Side-chain replacements in a minibinder against CbpM

The target was the chaperone modulator CbpM from Methylophaga pinxianii.

Target sequence: MLNLMHQSHHKNFREQVKKVTYDEICLRCALPAETLSEMIEYGVIEPLFSSNKEEPIYFSSSSLMRVNTAIRLCRDLEVNIAGAALAIELLDEIKLLRKNLNNLQN

Starting binder: PLEDVNFNPEQRKEGEALMEELAELYLKLSEEQQDIVDLGMKIIHEKYKNNPKKYLKALKGFVQIARAMARQ

Backbone model:
Amino acid sequence: MLNLMHQSHHKNFREQVKKVTYDEICLRCALPAETLSEMIEYGVIEPLFSSNKEEPIYFSSSSLMRVNTAIRLCRDLEVNIAGAALAIELLDEIKLLRKNLNNLQN
Amino acid sequence: PLEDVNFNPEQRKEGEALMEELAELYLKLSEEQQDIVDLGMKIIHEKYKNNPKKYLKALKGFVQIARAMARQ
């Protein structure tokens, strides 16, 4: 198994850059840890599953964009973090519904 | 409605006040915006019906969203 991954001539760059830690998000987004914890609580971002309790908690690198979107929503709409999380989910649901309508046309 | 959520009396009073404000805003919204409110309420209920504290926080946030829509 390990040899299979090492035998690839192309490093899996996507796997290496796809993860960020809790602390990296706080640093890069300039957030207090308490604010990020609330974003996790309301589902703005979701920790990646870990089978090893001793490893750091990781998030997808796309979480940086989701956190920044939530920050902008809080600032621009004057909503709380739960509201920003809901707004993001509404936008995702609207996109899915529009995609389904397009599929029915085909 | 809020009746399916196991609120304590203070939480229920707060939730009912929030729903009253949402209803007033709803009447000012376009049909498309009303559809968004309907969807948002469905999402809140499905996610938080068993967690009264989170339900209220999400409902407060949603009223804030509805105010922003009505400011048009």
């Amino acid at each position: 198994m390990l040899n299979l991954m090492h035998q690839s001539h192309h490093k899996n760059f996507r796997e290496q850059v796809k993860k960020v830690t809790y602390d990296e998000i706080c640093l890069r987004c300039a957030l207090p840890a308490e604010t990020l914890s609330e974003m996790i609580e309301y589902g703005v971002i979701e920790p990646l599953f870990s089978s090893n309790k001793e490893e750091p908690i990781y998030f997808s690198s796309s979480s940086l964009m989701r956190v920044n979107t939530a920050i902008r929503l809080c600032r621009d709409l004057e909503v709380n973090i739960a509201g920003a999380a809901l707004a993001i989910e509404l936008l995702d649901e609207i996109k899915l519904l529009r995609k389904n309508l397009n599929n029915l046309q085909n | 409605p809020l009746e399916d959520v196991n609120f304590n009396p203070e939480q229920r009073k707060e939730g009912e006040a929030l729903m009253e404000e949402l209803a007033e805003l709803y009447l000012k919204l376009s049909e498309e915006q009303q559809d968004i409110v309907d969807l948002g309420m469905k999402i809140i209920h499905e996610k938080y019906k068993n967690n009264p504290k989170k339900y209220l926080k999400a409902l407060k946030g949603f009223v804030q969203i509805a105010r922003a829509m009505a400011r048009q």

The structures and all effects on binding described here are computed predictions, with no laboratory measurement behind them.

The first mutant, F62L, had stronger predicted binding than the starting binder and became the incumbent. On the binder's third helix, leucine lay against target L86 just as phenylalanine had. The gains came nearby, where binder I65 reached target L86, A68 met target L77, and R71 formed a salt bridge with target E78. The smaller side chain may have let this helix settle more closely.

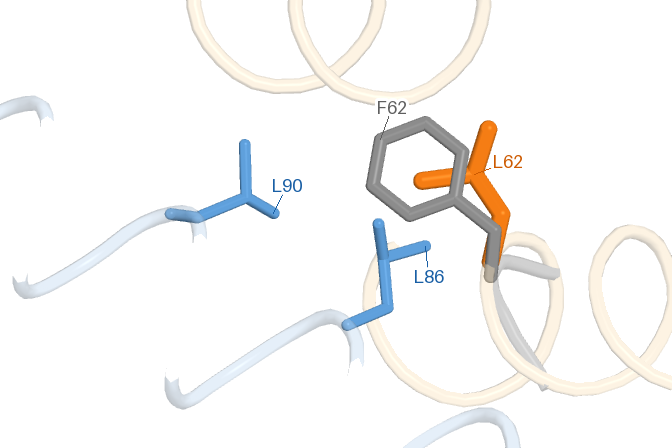
F62L near target L86 and L90, with the old side chain in gray, the new one in orange and target residues in blue. These views use one predicted model apiece and draw its polar contacts as dashes; the text goes by what most predictions agree on, which may be fewer bonds.

With E32Q/Y48A, predicted binding was much weaker. Position 32 on the binder's second helix had no lasting contact as either residue. Y48, on the same helix, had rested against target Y42, a contact alanine could not keep, and binder I36 also lost target L90. Removing the aromatic ring was the likelier cause, although the replacements were not tested separately.

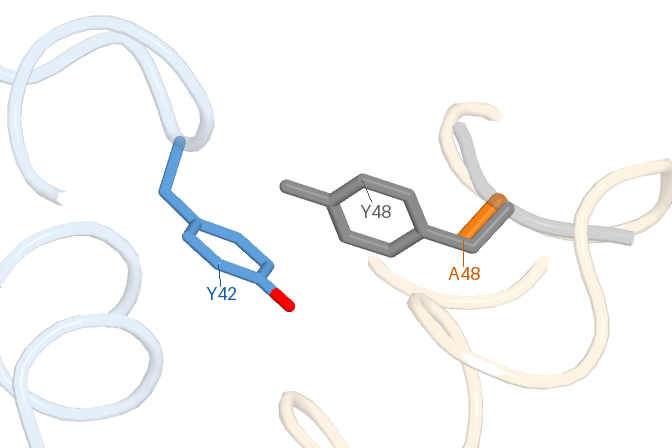
Y48A beside target Y42.

K53E left predicted binding essentially unchanged, and the incumbent stayed. Neither lysine nor glutamate at this third-helix position engaged the target steadily, which probably explained why a full charge reversal mattered so little.

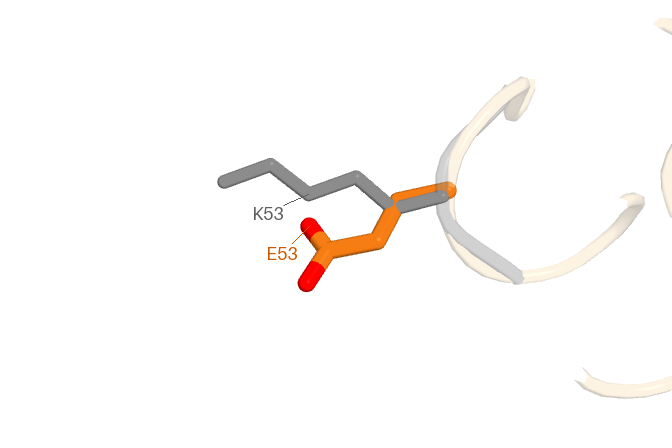
K53E, with no target residue near enough to be drawn.

G61A/R71K made predicted binding far weaker, and the mutant could not be placed reliably on the target. In the incumbent, binder G61 grazed target V79, N80 and G83, while R71 paired with target E78. Lysine preserved the positive charge, whereas alanine added a methyl group where there may have been no room. Crowding at 61 was therefore a plausible but unproven explanation.

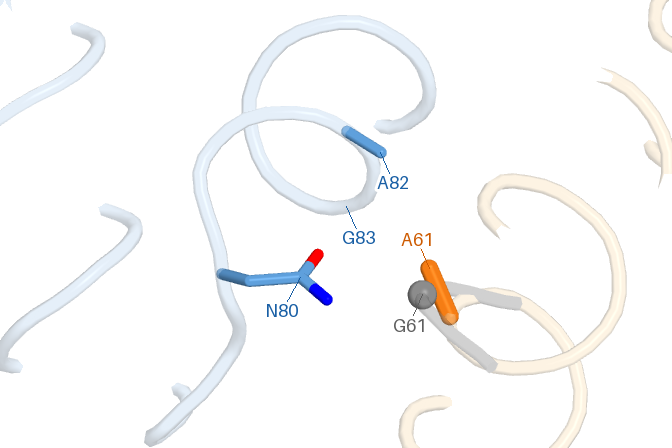
G61A next to target N80, A82 and G83.

For K57M/I65F, both on the third helix, predicted binding was also much weaker. Methionine retained the lysine's packing against target Y42 and A82 and the backbone hydrogen bond to target N80, but had no charge to pair with target E38. Phenylalanine at 65 traded target G83, L86 and A87 for L77 and L90. Either the lost charge or the rearranged packing could have been responsible.

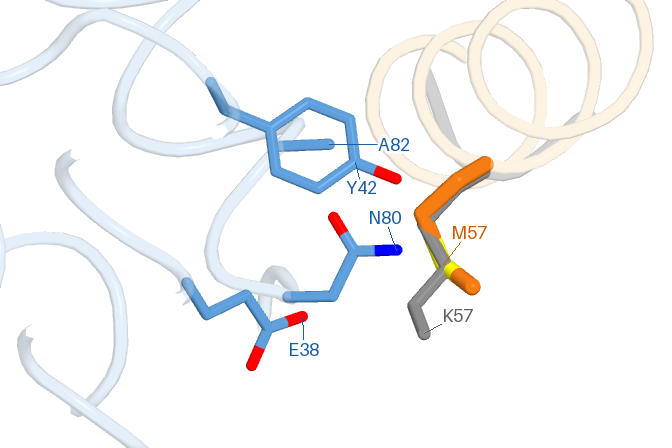
K57M among target E38, Y42, N80 and A82.

I36Y/K54R gave weaker predicted binding. On the second helix, I36 had touched target L90 and I94, and tyrosine kept only I94. On the third, arginine preserved the lysine's packing against target E41 and Y42 and added a salt bridge to E41. An extra ion pair was thus no guarantee of improvement, perhaps because exposed charges are already well satisfied by water.

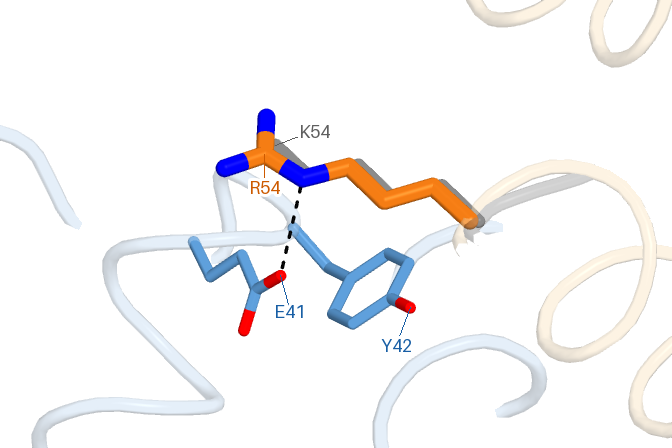
K54R alongside target E41 and Y42.

The second-helix pair I36R/I44F was predicted to bind much more weakly. Arginine at 36 kept target I94 but lost L90, and brought a positive charge close to target R98. Phenylalanine at 44 still met target L86, while the neighboring binder I43 lost target L90. Charge repulsion and a bulky ring disturbing the hydrophobic packing may both have contributed.

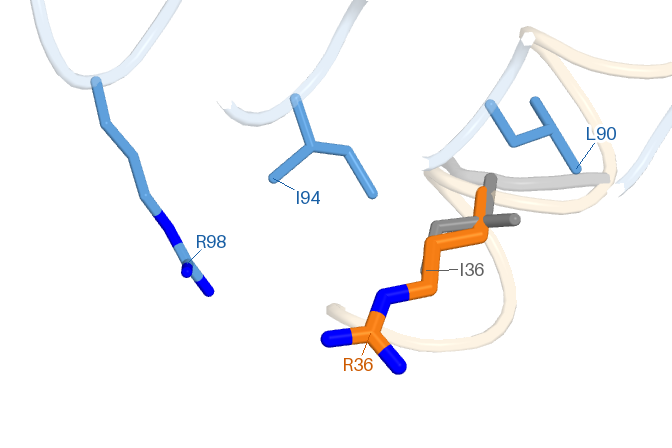
I36R near target L90, I94 and R98.

K57M/Q64Y led to far weaker predicted binding, with no dependable bound arrangement. Both replacements altered binder residues that held the target loop containing V79 and N80. Q64 had lain against those residues and hydrogen-bonded to the N80 backbone, an interaction a rigid tyrosine would be unlikely to reproduce. K57M had now appeared in two much weaker mutants, making it suspect without isolating its effect.

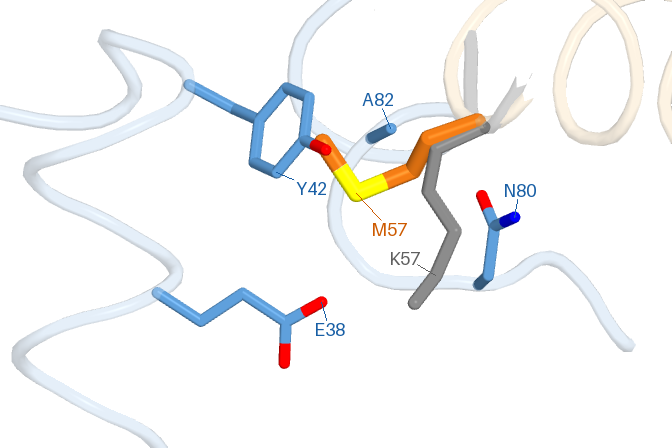
K57M overlaid on the incumbent's pose, with target E38, Y42, N80 and A82.

Under I36V/K47M, predicted binding became weaker. The shorter valine held target L90 but no longer reached I94. Binder K47, farther along the second helix, had both packed against target E89 and formed a salt bridge with it, and methionine made no stable contact at all. Each replacement gave something up, so the cost could not be assigned to one.

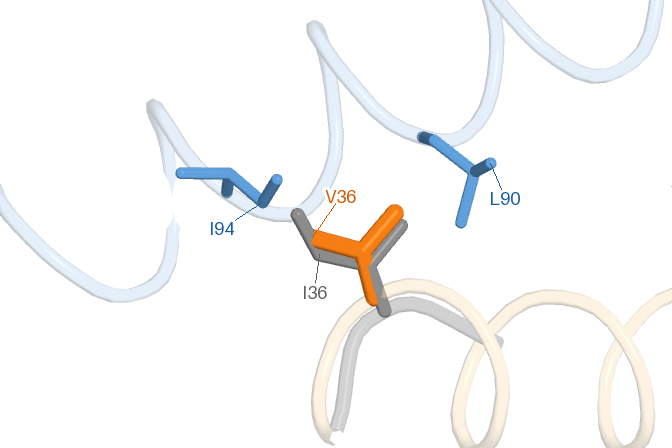
I36V with target L90 and I94.

R71E made no appreciable difference to predicted binding and was not kept. Near the end of the binder's third helix, glutamate abandoned the arginine's salt bridge with target E78 and found no other partner. That bridge therefore seemed dispensable, which pointed more firmly to G61A as the trouble in G61A/R71K.

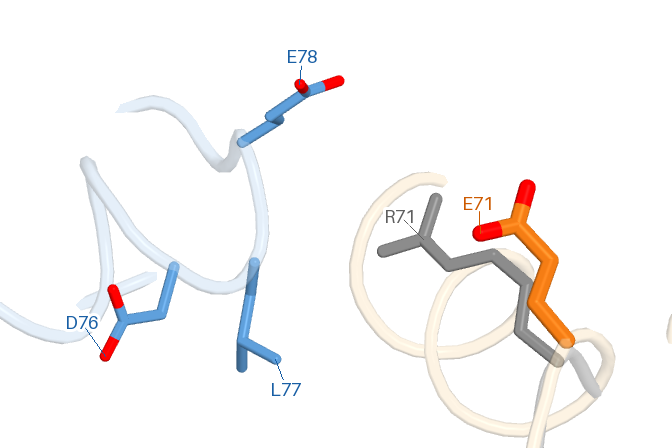
R71E near target D76, L77 and E78.

K53E/A58T produced stronger predicted binding and became the incumbent. Binder A58, on the third helix, had only skimmed target A82 and L86, whereas threonine packed properly against L86. E53 came marginally within reach of target Y42, and binder I65 lost target G83. Since K53E alone had been neutral in the same background, the gain probably came from threonine filling spare room beside L86, though the two may have cooperated.

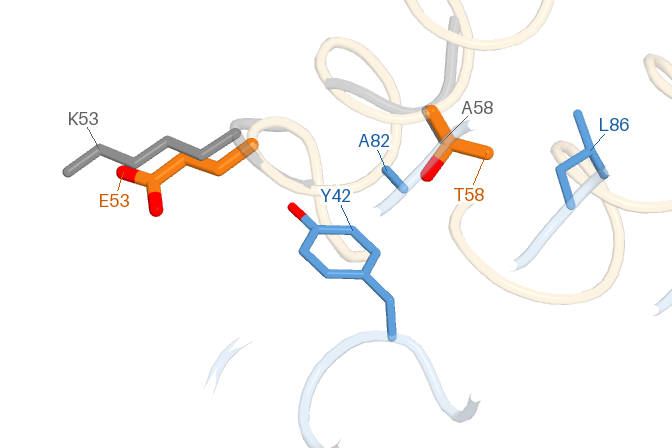
A58T and K53E with target Y42, A82 and L86.

K47R/K54V was far weaker in predicted binding than the new incumbent. Arginine at 47 maintained the salt bridge to target E89. Valine at 54 still touched target Y42 but lost the lysine's packing against target E41 and its hydrogen bond to that residue's backbone. Binder I43 also slipped off target L90. The short, nonpolar valine looked the more damaging replacement, but arginine's different shape could have contributed.

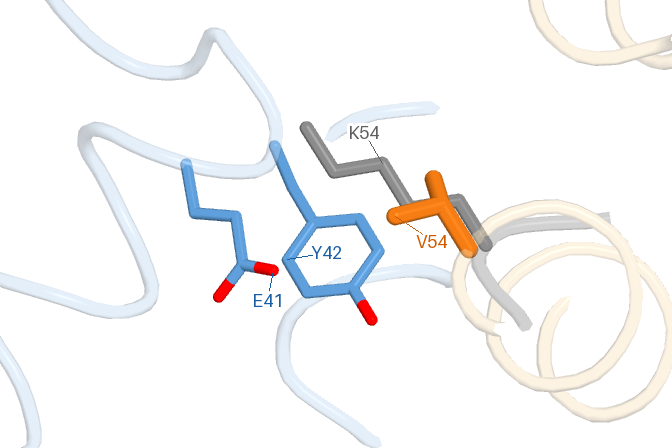
K54V beside target E41 and Y42.

I65F, now on its own, left predicted binding about level, and isoleucine stayed. The ring exchanged contacts with target L86 and A87 for target L77 and L90, apparently an even trade between hydrophobic surfaces. This shifted suspicion for the K57M/I65F result toward K57M, although the incumbent had changed in between.

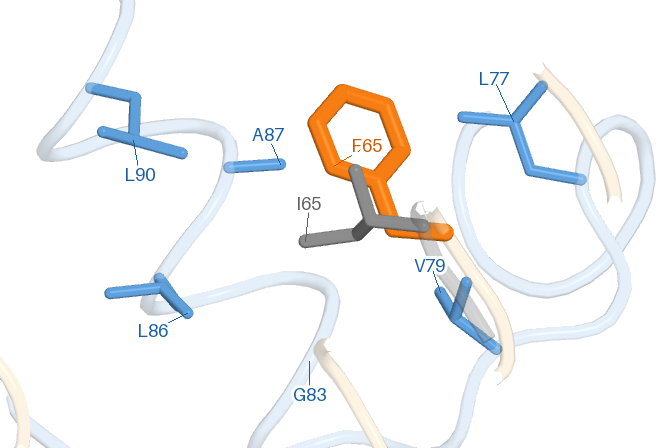
I65F among target L77, V79, G83, L86, A87 and L90.

With G40E/G61A, predicted binding was very much weaker and no trustworthy pose emerged. Binder G40, on the second helix, had sat at the edge of contact with target L86 and L90, so glutamate would probably have pushed a charge against hydrophobic side chains. G61A again accompanied a loss of the pose. Both glycines may have allowed a close approach simply by lacking side chains, though neither was replaced alone.

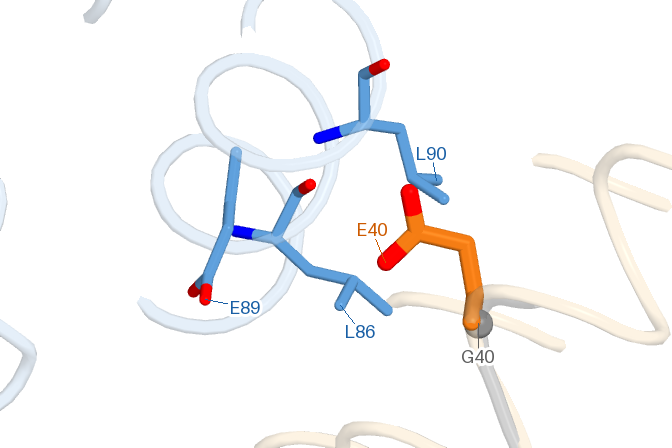
G40E overlaid on the incumbent's pose, with target L86, E89 and L90.

D35A/K60E made predicted binding stronger, and this mutant took over as the incumbent. Position 35 on the second helix had no regular target contact before or after, and position 60 on the third only brushed target N80 as either residue. Binder K57 even lost its salt bridge with target E38, so that bridge was apparently not essential. The contacts did not explain the gain. Alanine favors helices more than aspartate does, which offered one untested possibility.

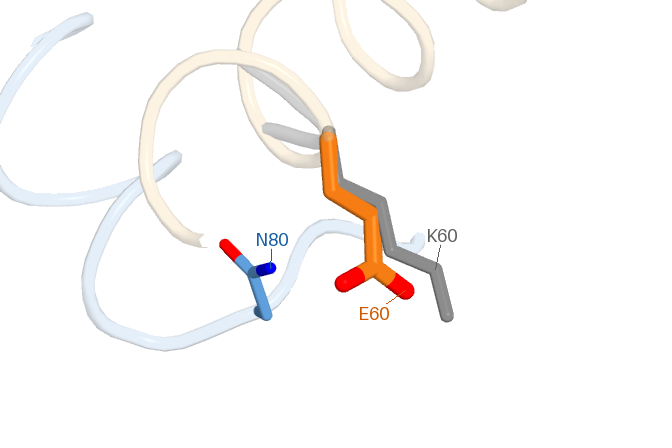
K60E next to target N80.

I36F/I44V was predicted to bind about as well as the incumbent and was set aside. Binder I36 had by now only a faint contact with target L90, and phenylalanine engaged both L90 and I94. Valine at 44 remained against target L86, while binder I65 shifted from target L86 to G83. Either both replacements were tolerated or a gain at one offset a loss at the other.

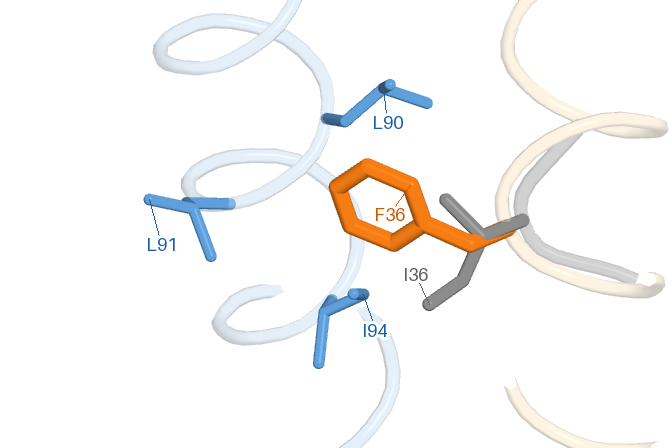
I36F near target L90, L91 and I94.

For E60I/R71Y, predicted binding again held steady, leaving the incumbent in place. Isoleucine at 60 stayed as marginal to target N80 as glutamate had been, and tyrosine at 71 gave up the salt bridge to target E78 without a substitute. Both binder positions appeared permissive, in agreement with the earlier R71E result.

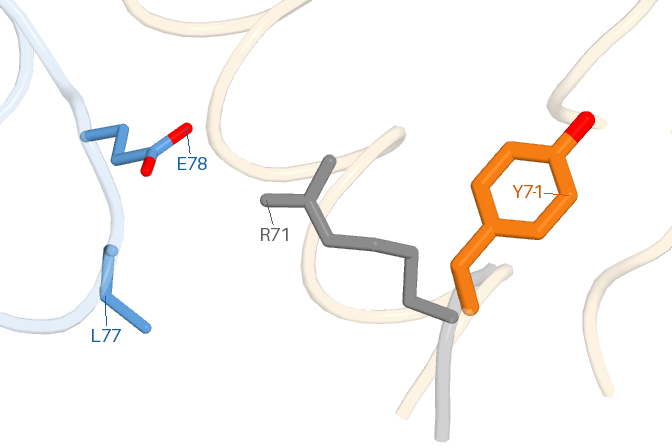
R71Y beside target L77 and E78.

Q64N resulted in weaker predicted binding. Asparagine carries the same amide on a chain one carbon shorter, and it lost the hydrogen bond to the target N80 backbone and the packing against V79 and N80, merely grazing target L77, E78 and V79. Binder A68 also lost target L77, and a new salt bridge from binder K54 to target E41 did not compensate. Glutamine's reach seemed to matter at this loop.

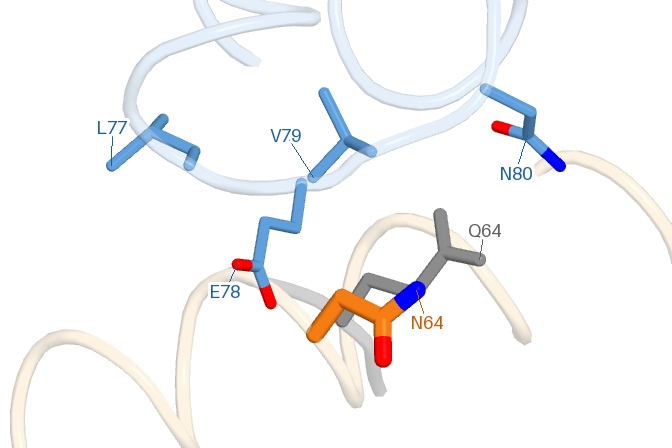
Q64N with target L77, E78, V79 and N80.

I65Y likewise gave weaker predicted binding. Tyrosine lost the isoleucine's hold on target L86 and A87 and made only glancing contact with target L77 and V79. Binder T58 gained target A82, but A68 lost target L77. Because phenylalanine had been tolerated here in an earlier incumbent, the likely problem was the added hydroxyl, which is costly to bury without a hydrogen-bonding partner.

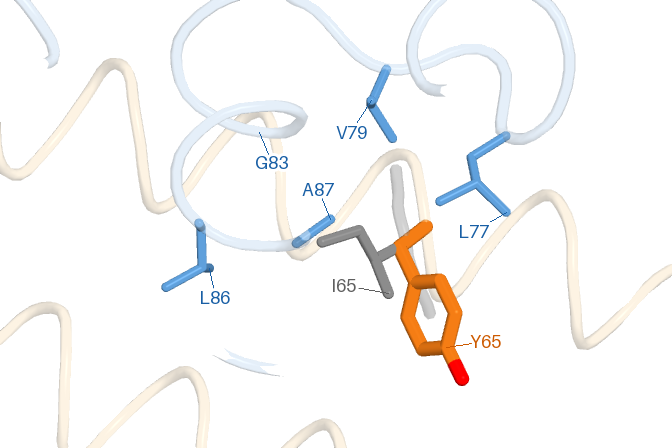
I65Y among target L77, V79, G83, L86 and A87.

The best design overall was the remaining incumbent, D35A/K53E/A58T/K60E/F62L. Its predicted binding was far stronger than that of the starting binder, and its interface was modelled with confidence.

Final binder: PLEDVNFNPEQRKEGEALMEELAELYLKLSEEQQAIVDLGMKIIHEKYKNNPEKYLKTLEGLVQIARAMARQ

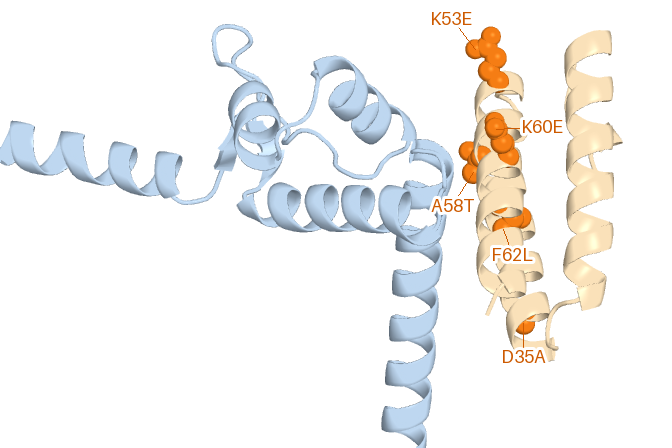
The final complex, with the target in pale blue, the binder in pale orange and side chains that differ from the start as orange spheres.

Taken together, the predictions favored close hydrophobic packing around target L86 and L90. Binder I43, I44, T58, L62 and I65 surrounded L86, L39 and I43 covered L90, and A68 met target L77. Modest sizes suited this patch, with leucine preferred to phenylalanine at 62 and threonine probably preferred to alanine at 58. Position 65 accepted isoleucine or phenylalanine but fared worse with tyrosine. At 36, isoleucine or possibly phenylalanine looked safest, and a positive charge facing target R98 seemed best avoided. Every mutant that put a side chain on binder G40 or G61 lost its pose.

Around that patch, the predictions favored long polar side chains, most clearly glutamine at 64 for reaching the target N80 backbone. Evidence from paired replacements also supported keeping lysine at 47 by target E89, at 54 by target E41 and Y42, and at 57 by target Y42, A82 and N80, along with the tyrosine at 48. Binder positions 53, 60 and 71 tolerated varied chemistry, and salt bridges alone were a poor guide to the outcome. The modelled preference was for a snug nonpolar center, room left at the glycines, and polar side chains long enough to reach the target's backbone.